# Shaping a minibinder against a TfoX family protein

The starting design is an 89-residue helical minibinder that lies against a TfoX family protein from Neisseriales, possibly a single domain of it.

Target sequence: MSRDNGFKEYILNDVLVHLGNIRARAMFSGYGIYWHDAFVALIAEGELYAKANADLKVKYSALGCHPFSYAKSDGKITEMNYMSVDEASLEDPRMIKARFEEALDVALQAPKKPSRKINKKPKLK

Starting design: MSEEERERIARRVAKDLVRIFPRRFPGMSEEELERQLAEMVRENLEVVPLDEDEILNLILEIFFEVGPESIKSPADFIRYTRRVIRSLR

Co-folded model of the target and the binder:
């Protein structure tokens, strides 16, 4: 359907083949990826992006990865909480599994909380 | 944050959300969807101290987790989003 279909097949059949309970759904002009029924990653414009909290965004930015972003209607760019996955991780089953475990942890910890910005360091309730 | 600032943020966020939504809802114009989303954003900004990017990203994350196929109507999505955001207080 989307122009990312061949990349999606590569991701599902080669990169993630060792992970059980992976599902992909067409979304926007790309794909959403669910692991253990949690949304953990997305495919857009020929790249894989894994869910990342603020700490992981810092970590992966330092490693040369970039956030998934889009241009808002006013022309400004906003970053979403997903970071690109580097080529080495795509080629190493242990690295990609660790990357997806981080994304799953983010998705399963108090999801939907705006914890980094509410009162600077809000506690879980 | 002033009421005027909340309204400005809500309108911008709603416009962005309409551009990102993967489908239209039968019987609802894009303008009506935008209006409903803006009211939802404005209401949520009254109860959580989020800036424009924070609330936009939070709403998009909820949308991704629910999944486009699971959203039957804007009212259902708005109701779920309000519940989620209030639980984060």
């Amino acid at each position: 359907m989307s122009r990312d279909n061949g990349f999606k097949e590569y991701i599902l059949n080669d990169v993630l083949v060792h992970l059980g309970n992976i599902r992909a759904r067409a979304m926007f002009s790309g794909y959403g990826i669910y692991w253990h029924d949690a949304f953990v990653a997305l495919i857009a414009e020929g790249e894989l992006y894994a869910k990342a909290n603020a700490d992981l965004k810092v970590k992966y930015s330092a490693l040369g990865c970039h956030p998934f972003s889009y241009a808002k209607s006013d022309g400004k760019i906003t970053e979403m909480n997903y970071m690109s996955v580097d080529e080495a991780s795509l080629e190493d089953p242990r690295m990609i599994k660790a990357r997806f475990e981080e994304a799953l942890d983010v998705a399963l910890q108090a999801p939907k909380k705006p914890s980094r910005k509410i009162n600077k360091k809000p506690k879980l309730k | 944050m002033s009421e005027e600032e909340r309204e400005r943020i809500a309108r911008r966020v709603a416009k962005d959300l309409v551009r990102i939504f993967p489908r239209r809802f039968p019987g609802m114009s894009e303008e009506e969807l935008e209006r409903q989303l803006a009211e939802m954003v404005r209401e949520n900004l009254e109860v959580v101290p989020l800036d424009e990017d924070e609330i936009l990203n939070l709403i998009l994350e909820i949308f991704f987790e629910v999944g486009p196929e699971s959203i039957k109507s804007p009212a259902d999505f708005i109701r779920y989003t309000r519940r989620v955001i209030r639980s984060l207080r």

The binder's third helix supplies most of the interface. Its Leu60 rests on target Tyr70 and Met80, its Phe64 sits among target Met27, Phe28, Phe39, Met80 and Tyr82, and its Glu61 and Glu65 pair with target Lys51. The first helix meets target Lys72 and Ser73.

All structures and outcomes here are computed, not measured. Each design is compared with the template, the best design so far, and substitutions are always in the binder.

## Design 1

Problem: Rate p.Glu54Asp + p.Phe63Tyr + p.Gly67Tyr as a modification to predicted binding.

Solution: Harmful, most likely, so the template stays. No reliable pose emerges. In the template, binder Phe63 leans on target Phe28, loop residue Gly67 grazes target Tyr34, and Glu54 has no steady partner. A ring replacing glycine may crowd the loop, but the substitutions cannot be judged separately.

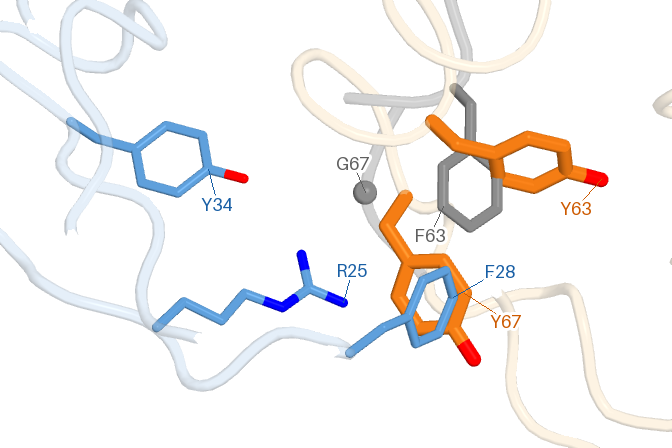
Substitutions p.Gly67Tyr + p.Phe63Tyr, with old side chains gray, new ones orange, and target Arg25, Phe28 and Tyr34 blue. Only one of the repeated predictions is pictured each time, with dashes for its possible hydrogen bonds; some don't hold up in repeat predictions, and the text doesn't count them.

## Design 2

Problem: What is p.Glu52Val + p.Glu61Asp + p.Glu69Tyr predicted to do to binding?

Solution: It weakens modelled binding greatly and is dropped. These glutamates form salt bridges with target Lys72, Lys51 and Arg25, respectively. Valine and tyrosine lack the charge and aspartate has less reach, which may be why the binder finds no dependable placement.

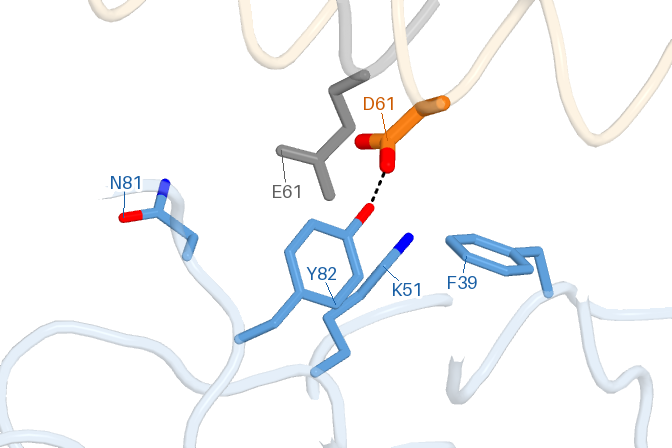
Substitution p.Glu61Asp with target Phe39, Lys51, Asn81 and Tyr82.

## Design 3

Problem: Could you tell me whether p.Pro49Glu + p.Glu61Lys + p.Phe64Thr improves predicted affinity?

Solution: No, predicted affinity drops sharply, and the template stands. The pose is uncertain. Lysine at 61 would face target Lys51 with a like charge, and threonine at 64 would bring a hydroxyl into a hydrophobic patch. Binder Pro49 has no regular contact to lose.

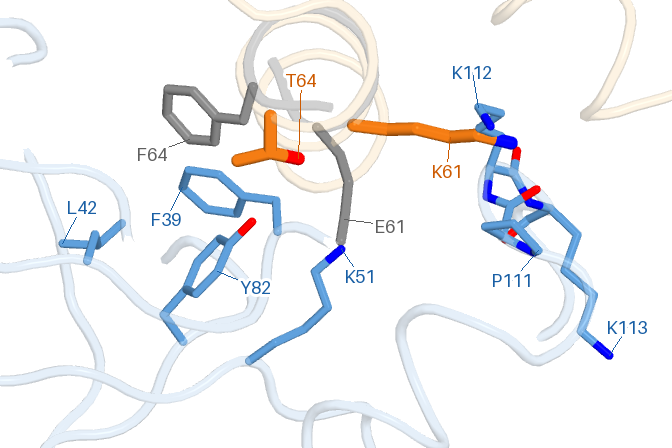
Substitutions p.Phe64Thr + p.Glu61Lys, laid onto the earlier pose, with target Phe39, Leu42, Lys51 and Tyr82.

## Design 4

Problem: Rate p.Asn57Gln + p.Phe64Met for its expected effect on binding.

Solution: Highly beneficial, most likely, and this becomes the template. Binder Gln57 keeps the hydrogen bond to the backbone of target Glu79 and adds contact with target Met80. As the pose shifts, Met64 trades target Met27, Phe28 and Phe39 for Leu42, Phe68 and Tyr70, retaining Met80 and Tyr82. Binder Phe25, Val66 and Ile71 now gather around target Phe28. A flexible chain at 64 may permit this reseating, though Gln57 could contribute too.

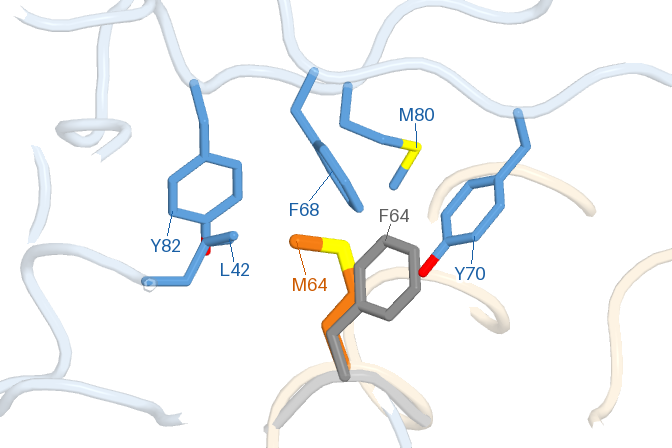
Substitution p.Phe64Met, the old binder laid onto the new pose, with target Leu42, Phe68, Tyr70, Met80 and Tyr82.

## Design 5

Problem: What does p.Arg23Lys + p.Leu50Met do to computed binding?

Solution: It strengthens predicted binding, and both substitutions are kept. Neither new loop residue touches the target consistently, and the old Leu50 only brushes target Lys117. The contacts do not explain the gain.

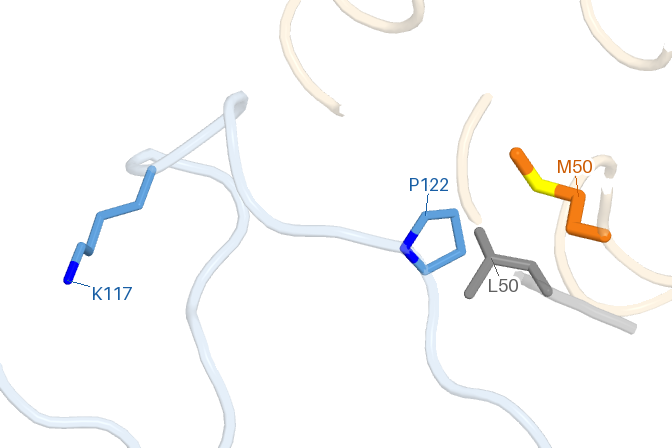
Substitution p.Leu50Met with target Lys117 and Pro122.

## Design 6

Problem: Does p.Arg19Pro + p.Ile71Arg improve modelled affinity?

Solution: No, modelled affinity falls steeply, and the pair is discarded. Binder Arg19 lies along target Lys72 and Ser73 and hydrogen-bonds to the Lys72 backbone, whereas proline only skims target Tyr70 and may strain the first helix. Arg71 still meets target Phe28, but the pose moves, and binder Val66 loses its backbone hydrogen bond to that residue.

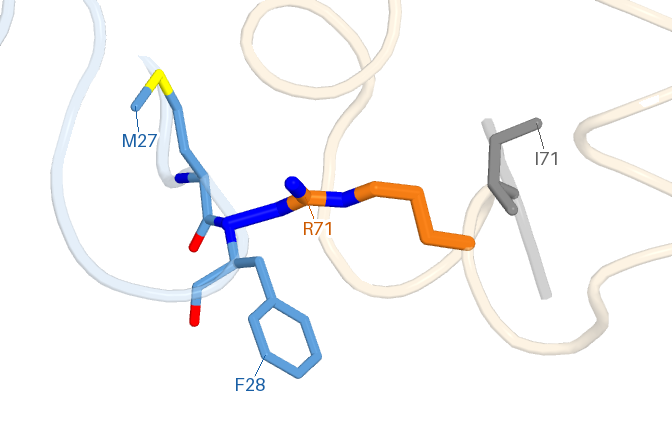
Substitution p.Ile71Arg with target Met27 and Phe28.

## Design 7

Problem: Rate p.Ile20Tyr + p.Asp53Ser + p.Leu56Val as a change to predicted binding.

Solution: Harmful, most likely, so nothing carries forward. Binder Tyr20 keeps contact with target Tyr70 and adds hydrogen bonds to the backbone of target Ala71 and Lys72. However, the shorter Ser53 and Val56 on the third helix both let go of that lysine, a loss that may outweigh the new bonds.

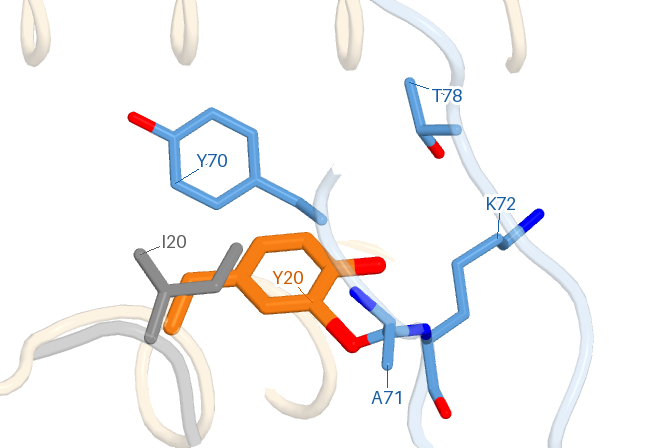
Substitution p.Ile20Tyr with target Tyr70, Ala71, Lys72 and Thr78.

## Design 8

Problem: What is p.Arg19Tyr + p.Leu60Asp + p.Glu61Gly expected to do to binding?

Solution: It weakens predicted binding severely, leaving the template unchanged. No credible pose results. Aspartate would put a charge where binder Leu60 covers target Tyr70 and Met80. Glycine removes the side chain of Glu61, now against target Met80, and may loosen the helix. The part played by Tyr19 is unclear.

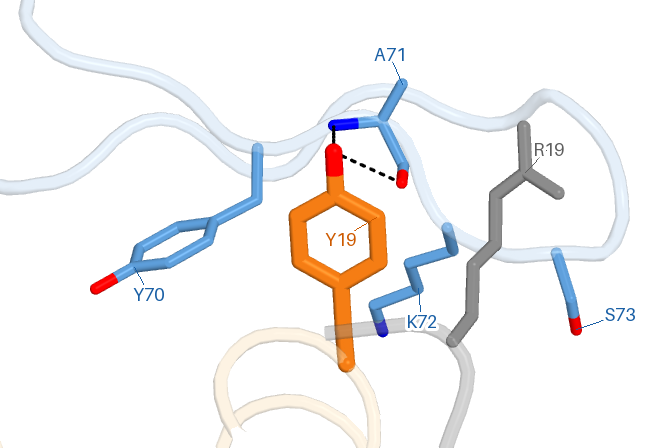
Substitution p.Arg19Tyr with target Tyr70, Ala71, Lys72 and Ser73.

## Design 9

Problem: Please tell me whether p.Phe25Glu + p.Met50Leu + p.Leu60Val improves computed affinity.

Solution: No, computed affinity drops sharply, and the design is set aside. Its placement is unreliable. Glutamate replaces a binder ring lying against target Phe28, and valine may be too short to cover target Tyr70 and Met80. Leu50 also reverses a substitution from Design 5.

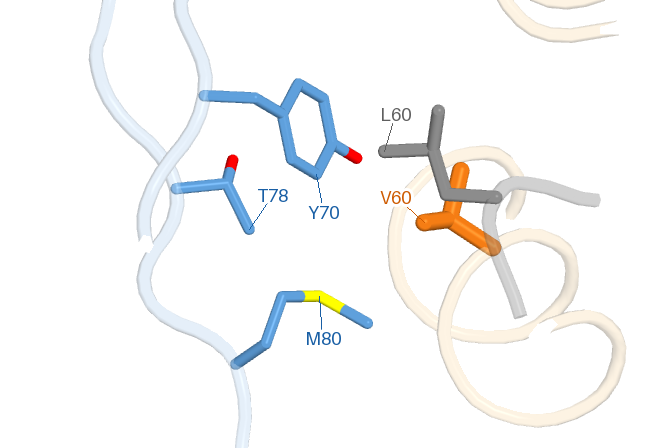
Substitution p.Leu60Val with target Tyr70, Thr78 and Met80.

## Design 10

Problem: Rate p.Arg19Leu + p.Ile20Pro for its predicted effect on binding.

Solution: Beneficial, most likely, making this the template. Binder Leu19 gives up the hydrogen bond but stays against target Lys72 and Ser73. Pro20 keeps contact with target Tyr70, which binder Phe63 now reaches too. Removing a positive charge beside a lysine may help, and proline may suit this loop position better than the helical one before it.

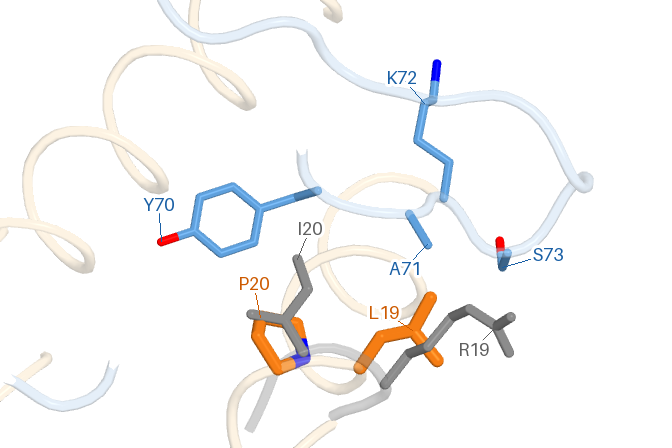
Substitutions p.Arg19Leu + p.Ile20Pro with target Tyr70, Ala71, Lys72 and Ser73.

## Design 11

Problem: What does p.Leu60Ile + p.Ile71Pro do to modelled binding?

Solution: It weakens modelled binding greatly and is not kept. Binder Ile60 holds target Tyr70 and Met80 but loses Thr78, while Pro71 leaves target Phe28. The pose shifts, pulling binder Phe63 and Met64 off target Tyr70 and breaking the Gln57 hydrogen bond. Isoleucine's branching near the backbone may fit poorly, or the loop change may be responsible.

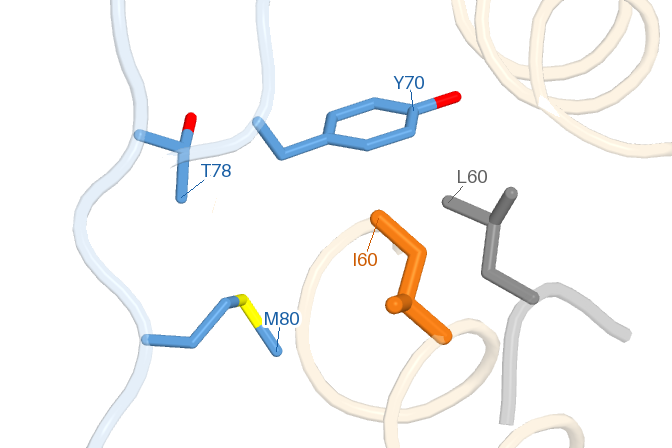
Substitution p.Leu60Ile with target Tyr70, Thr78 and Met80.

## Design 12

Problem: Does p.Asp51Ser + p.Met64Val + p.Ser73Thr improve expected affinity?

Solution: Yes, expected affinity improves, and all three enter the template. Binder Val64 releases target Leu42 and Met80 but keeps Phe68, Tyr70 and Tyr82. Binder Glu65 regains its salt bridge with target Lys51, while binder Arg83 and Val84 engage target Ser115 and Lys113, respectively. A compact side chain may let these neighbours settle, though the two loop substitutions, neither in steady contact, could act indirectly.

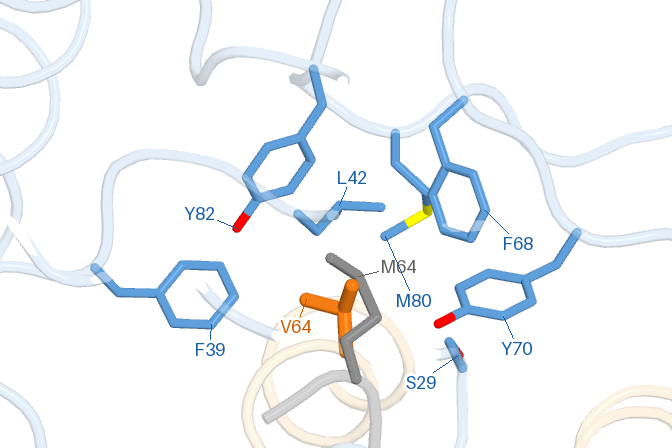
Substitution p.Met64Val with target Ser29, Phe39, Leu42, Phe68, Tyr70, Met80 and Tyr82.

## Design 13

Problem: Rate p.Lys15Arg + p.Gly67Ala as a modification to computed binding.

Solution: Very harmful, most likely, so the template stays. Binder Arg15 meets target Ser73 more fully, and Ala67 contacts target Arg25 instead of grazing Ala26, Met27 and Phe28. Yet the binder moves, and its Gln57, Phe63 and Val64 lose target Glu79, Tyr70 and Phe68, respectively. As in Design 1, the loop may need glycine's small size or flexibility.

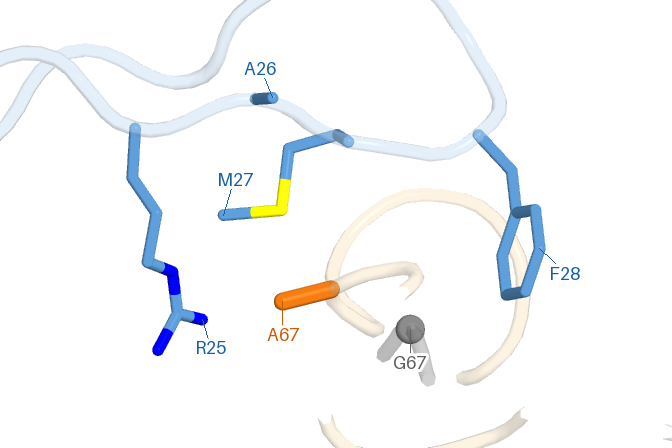
Substitution p.Gly67Ala with target Arg25, Ala26, Met27 and Phe28.

## Design 14

Problem: What is p.Leu56Phe + p.Glu65Lys predicted to do to binding?

Solution: It weakens predicted binding markedly and is dropped. Binder Glu65 bridges to target Lys51 and Lys113, whereas Lys65 forms neither bridge and probably repels target Lys51. Phe56 keeps target Lys72 and adds Thr78, but binder Leu60 loses that threonine, so crowding may contribute.

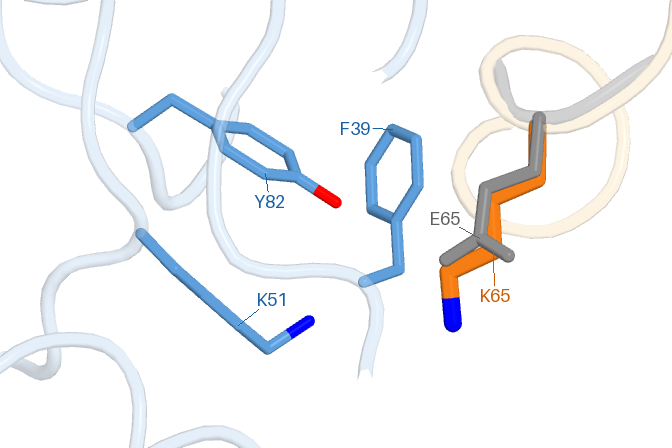
Substitution p.Glu65Lys, the old binder laid onto the new pose, with target Phe39, Lys51 and Tyr82.

## Design 15

Problem: Could you say whether p.Leu19Ile + p.Phe63His + p.Val66Phe improves modelled affinity?

Solution: No, modelled affinity falls a long way, and the template stands. Binder Ile19 preserves leucine's contacts, but the more polar His63 keeps target Phe28 without Tyr70. Phe66, perhaps too bulky, loses valine's backbone hydrogen bond to target Phe28 and its contacts with that ring and Arg116. In the shifted pose, binder Tyr80 also leaves target Arg116.

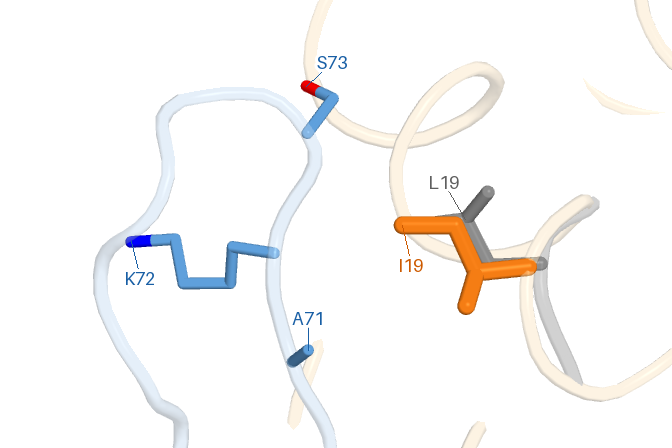
Substitution p.Leu19Ile with target Ala71, Lys72 and Ser73.

## Design 16

Problem: Rate p.Pro20Val + p.Pro68Leu for its expected effect on binding.

Solution: Very harmful, most likely, and neither is retained. Binder Val20 still meets target Tyr70. Leu68 stays against target Ala26, Met27 and Phe28, adding a backbone hydrogen bond to Ala26. However, binder Val66 and Arg83 lose their hydrogen bonds to target Phe28 and Ser115. The prolines may hold their loops in useful shapes.

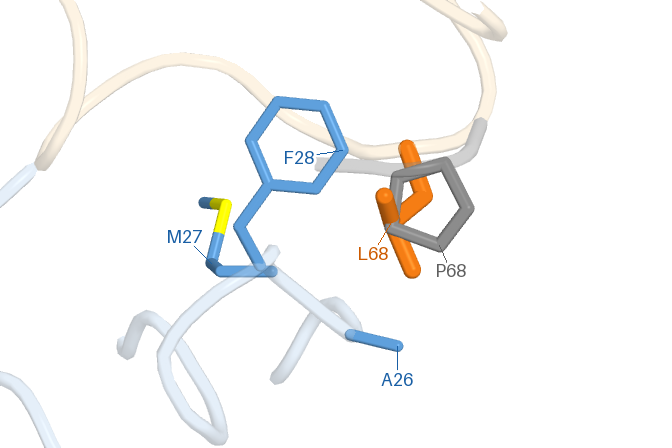
Substitution p.Pro68Leu with target Ala26, Met27 and Phe28.

## The best design and what the target wants

Design 12 is the best overall, with a confidently modelled interface and far better predicted binding than the start. It carries p.Arg19Leu + p.Ile20Pro + p.Arg23Lys + p.Leu50Met + p.Asp51Ser + p.Asn57Gln + p.Phe64Val + p.Ser73Thr.

Final design: MSEEERERIARRVAKDLVLPFPKRFPGMSEEELERQLAEMVRENLEVVPMSEDEILQLILEIFVEVGPESIKTPADFIRYTRRVIRSLR

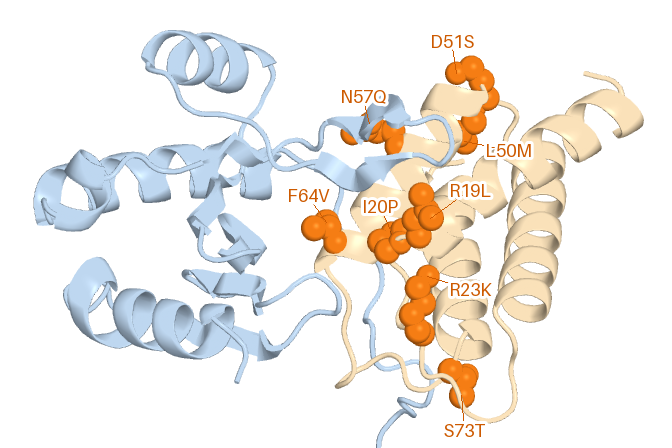
The final complex, with the target pale blue, the binder pale orange, and side chains that differ from the start as orange spheres.

No substitution is tested alone, so these preferences are inferences. The predictions favor a hydrophobic core on the third helix: Leu60 against target Tyr70, Thr78 and Met80, Phe63 against target Phe28 and Tyr70, and a modest nonpolar residue at 64 among target Phe68, Tyr70 and Tyr82. Around it, they favor Gln57 bonding to the backbone of target Glu79, Glu61 against target Met80, and an acidic Glu65 facing target Lys51 and Lys113.

Binder Val66, Gly67, Pro68 and Ile71 suit the region around target Phe28. Binder Asp16, Leu19, Pro20 and Leu56 cover the target's stretch from Tyr70 to Ser73, while binder Tyr80, Arg83 and Val84 hold its loop from Lys113 to Arg116.

The predictions discourage lysine at binder 61 or 65, polar residues in the core, replacing Leu60, enlarging 66 or 67, and proline at 19 or 71. Above all, they disfavor gaining a local contact at the cost of the established ones around target Phe28 and Tyr70.